# Mutating a minibinder against an Oscillospiraceae DNA-binding protein

Target, a DNA-binding protein from Oscillospiraceae: MTQEQLRKKLERQFKKYPDCVFPEDVSKMLRLGINTVYHMLKGNLISCYLVTNKYHVAKQDVIDFVLASGYTECISPTDQRKEIQKYCAKEPRTASEISSILGVSNQYCRKVLLAPMCREKMLESYVSSGNDRFKGVVLYRYKKQQPGRGSKK

Starting binder: SRSRRLRRLFRRNRRQMRRMYREYQRSIANLVRDLLRDDDDDEDEEEEEAFRQLLQQGQQGGQQGSNQNQMYQKFQQMFIRQIEQALQQ

Every structure and binding outcome described here was computed, not measured.

## S66P and K74R

The S66P/K74R mutant was predicted to bind more tightly than the starting binder and became the parent. Lys74, in the binder's third helix, had only grazed target Leu45, whereas arginine lay against it and hydrogen-bonded to its backbone. Neither serine nor proline at 66 made lasting contact. Arginine's hydrogen-bonding guanidinium group plausibly helped, but the pose also shifted, and neither mutation was tested alone.

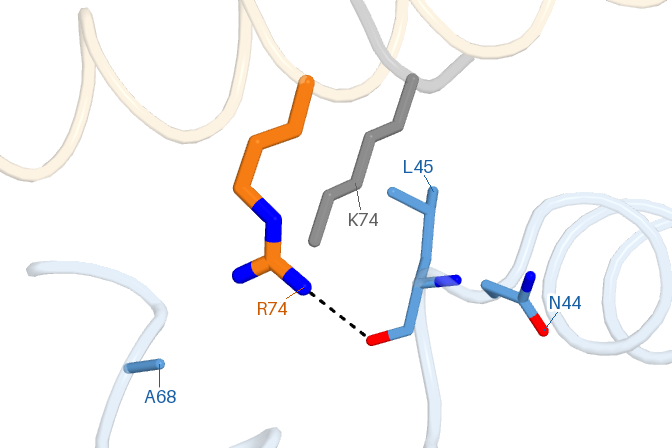
K74R, with the old side chain in gray, the new one in orange, and target Asn44, Leu45 and Ala68 in blue. In every panel, a dashed line is a polar contact in that particular model; the text goes by what most predictions agree on, which may be fewer bonds.

## G65S

Computed binding went up with G65S, which was kept. The binder's loop glycine had made no stable contact, while serine hydrogen-bonded to target Glu73 and rested against Val104. A small hydroxyl donor suits a carboxylate, and replacing glycine may also have stiffened the loop.

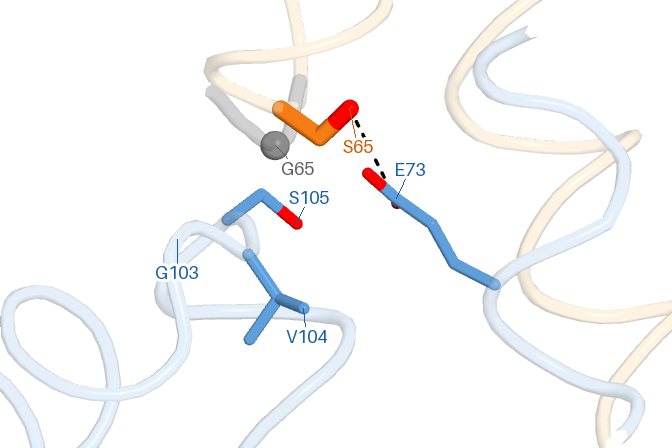
G65S beside target Glu73, Gly103, Val104 and Ser105.

## F51I and L55W

The F51I/L55W mutant underperformed in silico and was dropped. In the binder's second helix, Phe51 had touched target Cys74, and Leu55 had brushed Tyr71. In a shifted pose, isoleucine met target Pro77, Tyr108 and Val112, and tryptophan met Tyr108. Binder Ser65 lost its hydrogen bond, among other losses that may have outweighed the new packing.

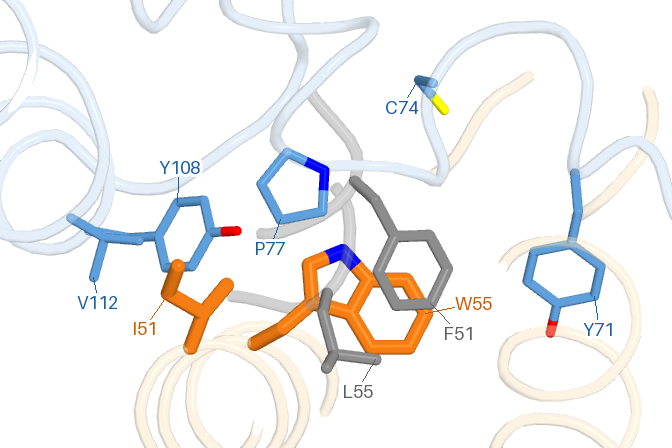
F51I and L55W, with the parent overlaid on the mutant's pose, near target Tyr71, Cys74, Pro77, Tyr108 and Val112.

## L31M and Q68E

Together, L31M and Q68E were expected to hurt greatly, so the parent stayed. In the binder's first helix, Leu31 had contacted target Arg31 and Val66; methionine kept Val66 and reached Phe14 and Leu30 instead. Binder Gln68 had hydrogen-bonded to the backbone of target Gly70, but glutamate only skimmed Ser69 and Tyr71. Glutamate lacks the amide's donor group, a possible cause of the decline.

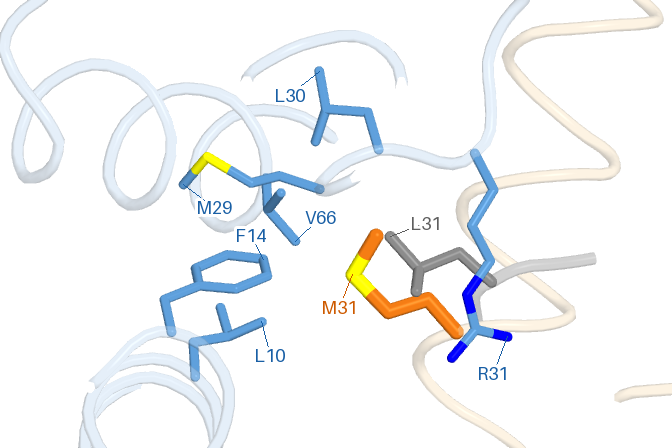
L31M among target Leu10, Phe14, Leu30, Arg31 and Val66.

## Y24I, D34L and M71R

By the model, Y24I, D34L and M71R made the binder far less likely to bind, and they were discarded. No reliable complex emerged. In the parent, Tyr24 and Met71 had both leaned on target Phe65, while Asp34 formed a salt bridge with target Arg31. Losing a ring, removing the acid or placing a charge against Phe65 could each have been responsible.

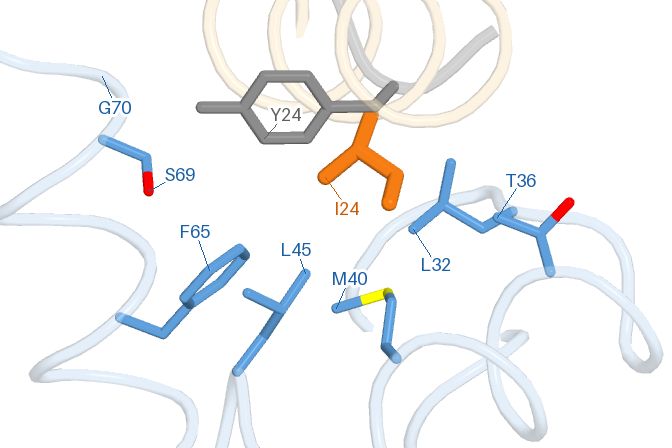
Y24I near target Leu32, Met40, Phe65 and Ser69.

## L31E, L36F and N67Y

Computed binding fell sharply for L31E/L36F/N67Y, which was not kept. The model could not place this mutant with confidence. Binder Leu31 had touched target Val66, Leu36 had touched Met1 and Ile75, and Asn67 had hydrogen-bonded to Glu73. A carboxylate beside Val66 was a likely liability, though the two bulky rings were also suspects.

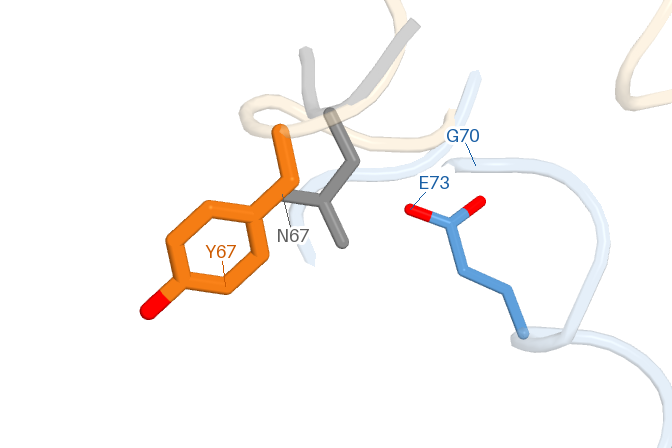
N67Y, overlaid on the parent's pose, beside target Gly70 and Glu73.

## E43P and R74I

The E43P/R74I mutant was predicted to bind much more weakly and was set aside. Binder position 43 had no persistent contact before or after. Isoleucine at 74 still touched target Leu45 but could not reproduce arginine's hydrogen bonds to the Asn44 and Leu45 backbone, and the pose moved. Proline may also have disturbed the second helix.

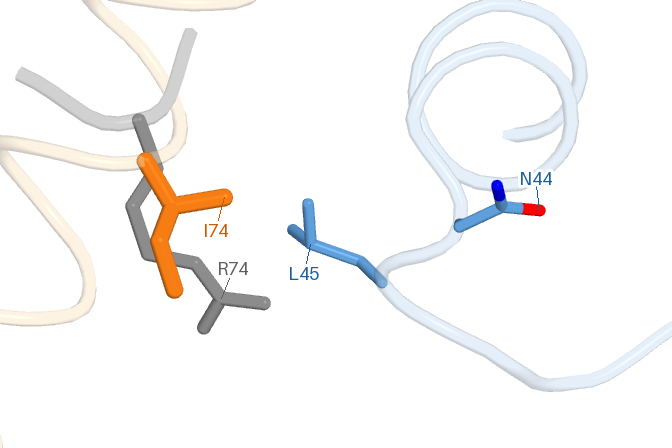
R74I next to target Asn44 and Leu45.

## A29V, D44S and E47A

Combining A29V, D44S and E47A outperformed the parent in silico, and this mutant replaced it. Binder Val29 touched target Tyr71, as alanine had. Ser44 lightly brushed target Met1 and Lys9, where aspartate had made no regular contact. Ala47 gave up glutamate's hydrogen bond to the target's Met1 backbone and settled against Ile75. A small nonpolar residue may have fitted better there, although the credit could not be divided.

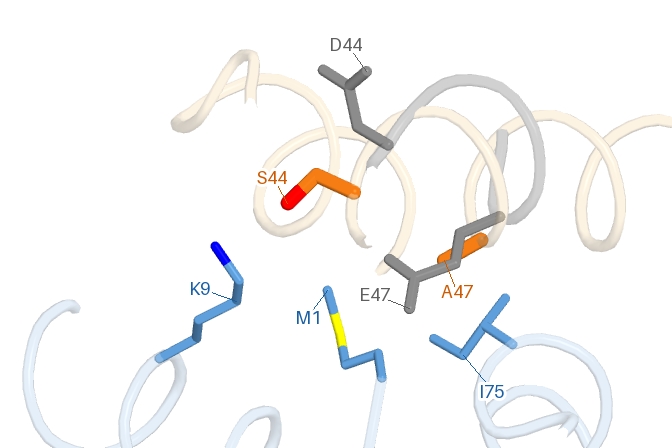
E47A and D44S with target Met1, Lys9 and Ile75.

## L31Y and L36V

With L31Y and L36V, computed binding dropped steeply, and neither was retained. The mutant's position on the target was uncertain. The parent's Leu31 had nestled against target Phe14 and Val66, and its Leu36 against Met1 and Ile75. Tyrosine may have been too large for its site, or valine too short.

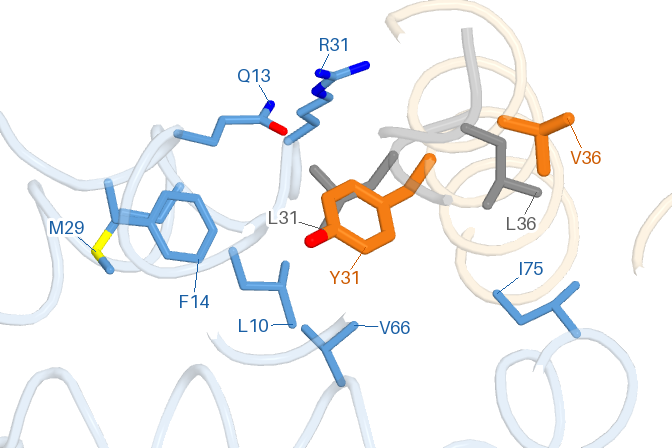
L31Y and L36V, overlaid on the parent's pose, near target Phe14, Val66 and Ile75.

## L35I and F51V

The pair L35I and F51V was expected to hurt and was rejected. Binder Ile35 kept leucine's contacts with target Lys9, Leu10 and Gln13 but lost Leu6. Binder Val51 kept target Ile75 but lost Tyr71, which phenylalanine had reached. Both replacements branch close to the backbone and apparently covered less nonpolar surface.

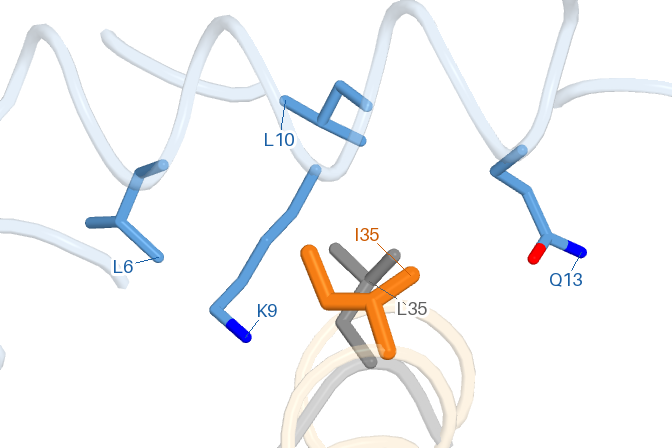
L35I against target Leu6, Lys9, Leu10 and Gln13.

## I28V, R74Q and M78R

The I28V/R74Q/M78R mutant was much less likely to bind, by the model, and went no further. It yielded no trustworthy binding mode. Binder Ile28 had touched target Tyr71, Arg74 had hydrogen-bonded to the Asn44 backbone, and Met78 had lain across His39, Gly43 and Leu45. Shortening either of the first two or charging the third could have loosened the interface.

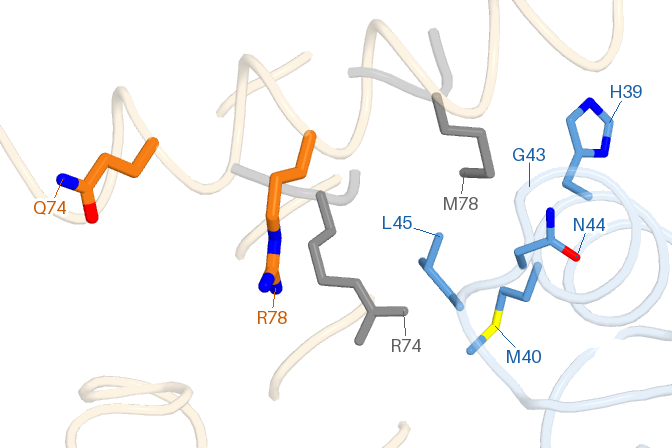
M78R and R74Q, overlaid on the parent's pose, near target His39, Gly43, Asn44 and Leu45.

## F75M

F75M left computed binding about the same, and the parent was retained. Binder Phe75 had contacted target Met40 and Leu45. Methionine kept only Leu45, while binder Tyr24 picked up Met40, perhaps compensating. An aromatic ring did not seem essential here.

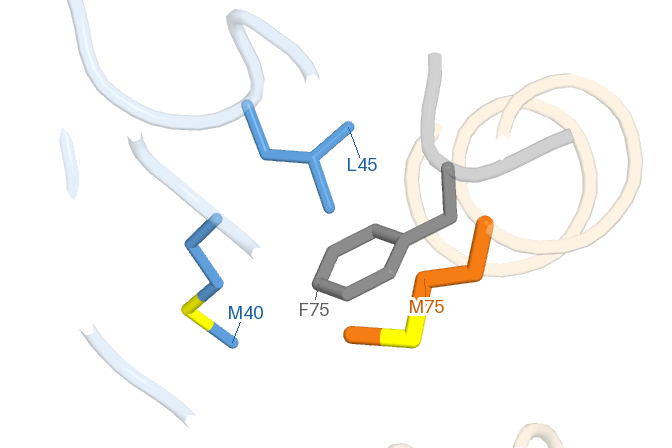
F75M beside target Met40 and Leu45.

## Q25I

Q25I was predicted to weaken binding and was not adopted. Binder Gln25 had hydrogen-bonded to target Tyr71, whereas isoleucine merely grazed Ser69. Binder Ile28 also lost Tyr71, and Ser27 lost target Arg31. This single mutation suggested that the polar link helped seat the first helix.

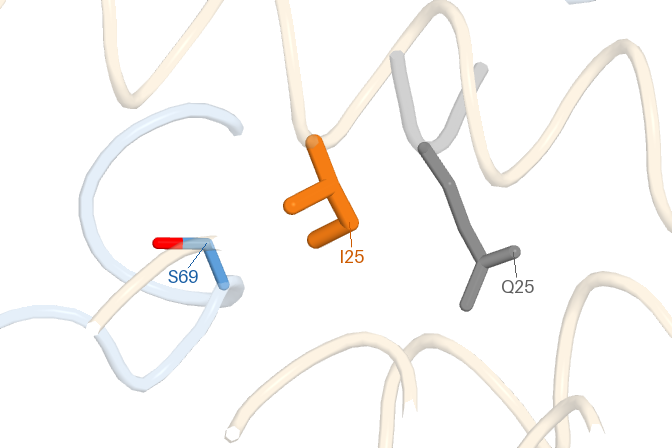
Q25I, with the parent overlaid on the mutant's pose, near target Ser69.

## L54F and G58Q

Computed binding rose with L54F and G58Q, making this mutant the parent. Binder Phe54 preserved leucine's contacts with target Tyr71 and Cys74 and extended to Val104 and Tyr108. Gln58 faintly touched target Tyr71 and Gly103, where glycine had made no lasting contact. The larger ring probably filled this nonpolar patch better, though glutamine may also have stabilized the second helix.

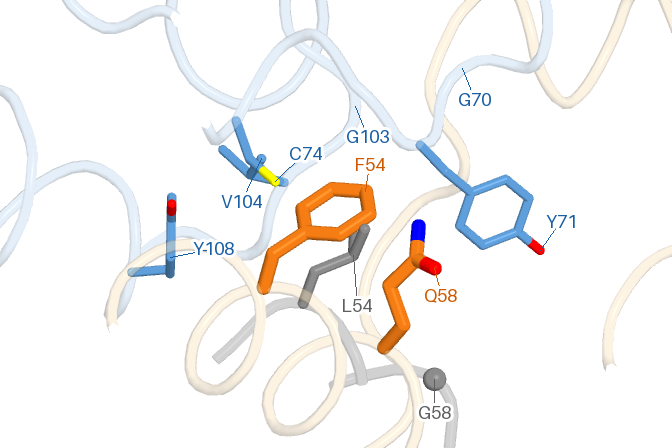
L54F and G58Q near target Tyr71, Cys74, Gly103, Val104 and Tyr108.

## V32I

By the model, V32I made binding neither more nor less likely, so valine stayed. Binder Val32 had skimmed target Tyr71, Thr72 and Ile75, and the longer isoleucine pressed against Tyr71. Binder Met71 meanwhile lost target Leu45, possibly offsetting that contact.

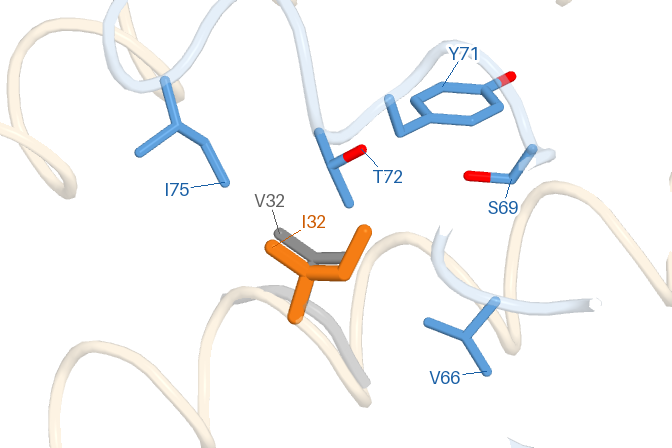
V32I near target Tyr71, Thr72 and Ile75.

## E43D and Q59E

The E43D/Q59E mutant matched the parent in silico and was not carried forward. Binder Glu43 had touched target Met1 and hydrogen-bonded to Gln5, both of which the shorter aspartate hardly reached. Position 59 stayed clear of the target. Those glutamate contacts apparently contributed little.

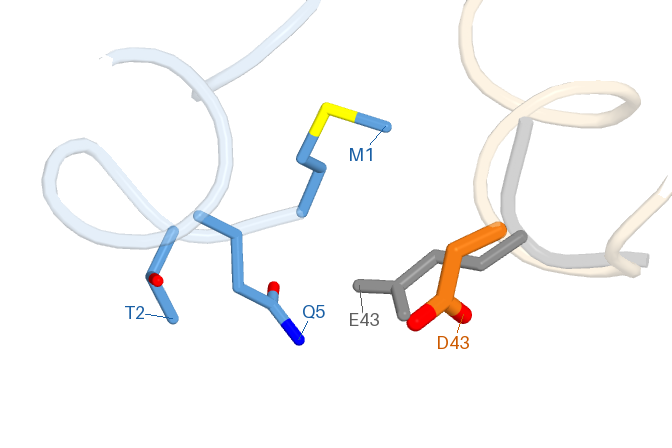
E43D beside target Met1, Thr2 and Gln5.

## Q16K, M20F and D39Y

Q16K, M20F and D39Y were expected to hurt severely, and the parent stood. The model found no dependable arrangement for the complex. Binder Gln16 had brushed target Asn35 and His39, Met20 had rested on Thr36 and His39, and loop residue Asp39 had formed salt bridges with Lys9 and Arg12. Removing that acid was a plausible cause, but the other mutations could not be excluded.

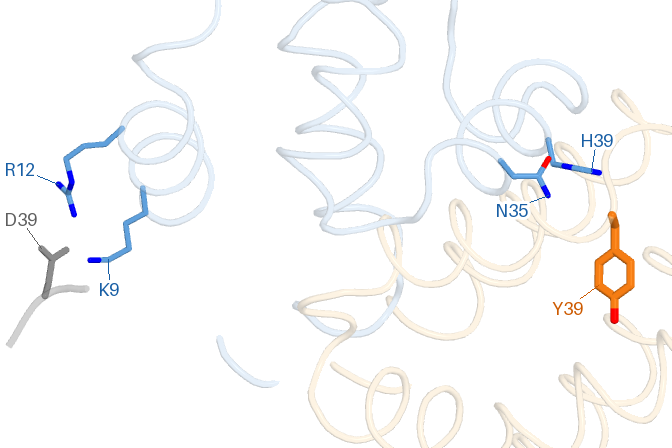
D39Y, overlaid on the parent's pose, near target Lys9 and Arg12.

## The final design

The best design carried A29V, D44S, E47A, L54F, G58Q, G65S, S66P and K74R. It was predicted to bind far more tightly than the starting binder, with a confidently modelled interface.

Final binder: SRSRRLRRLFRRNRRQMRRMYREYQRSIVNLVRDLLRDDDDDESEEAEEAFRQFLQQQQQGGQQSPNQNQMYQRFQQMFIRQIEQALQQ

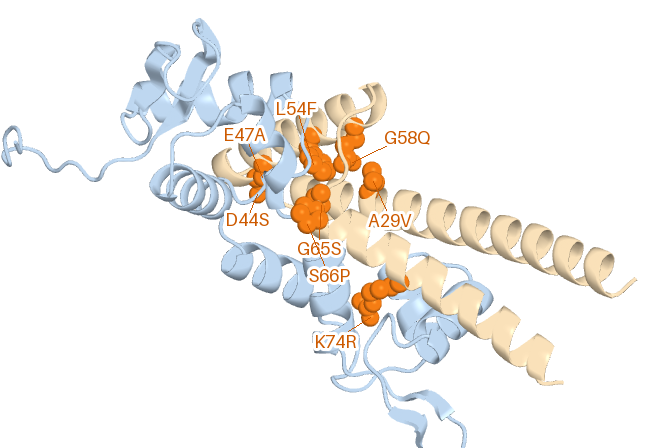
The final complex, with the target in pale blue, the binder in pale orange and the mutated side chains as orange spheres.

## What this target wants

The predictions favored nonpolar packing from all three binder helices. Around target Tyr71, Cys74 and Ile75, this meant phenylalanines at 51 and 54, supported by Ile28, Val29 and a small Ala47. The first helix placed leucines at 31, 35 and 36 against target Val66, Leu10 and Ile75, respectively. Binder Tyr24, Met71, Phe75 and Met78 covered the surface around target Phe65 and Leu45, with methionine tolerated at 75.

Among polar binder residues, single mutations supported Gln25, facing target Tyr71, and serine in the loop at 65. The favored designs also kept Arg74 against the target's Asn44 backbone, and aspartates at 34 and 39 opposite target Arg31 and Lys9/Arg12.

The predictions argued against replacing Leu31, shrinking Phe51, introducing charge at 71 or 78, and removing those polar partners. Apart from Gln25, these warnings came from combined mutations, so they remain tentative for any one position.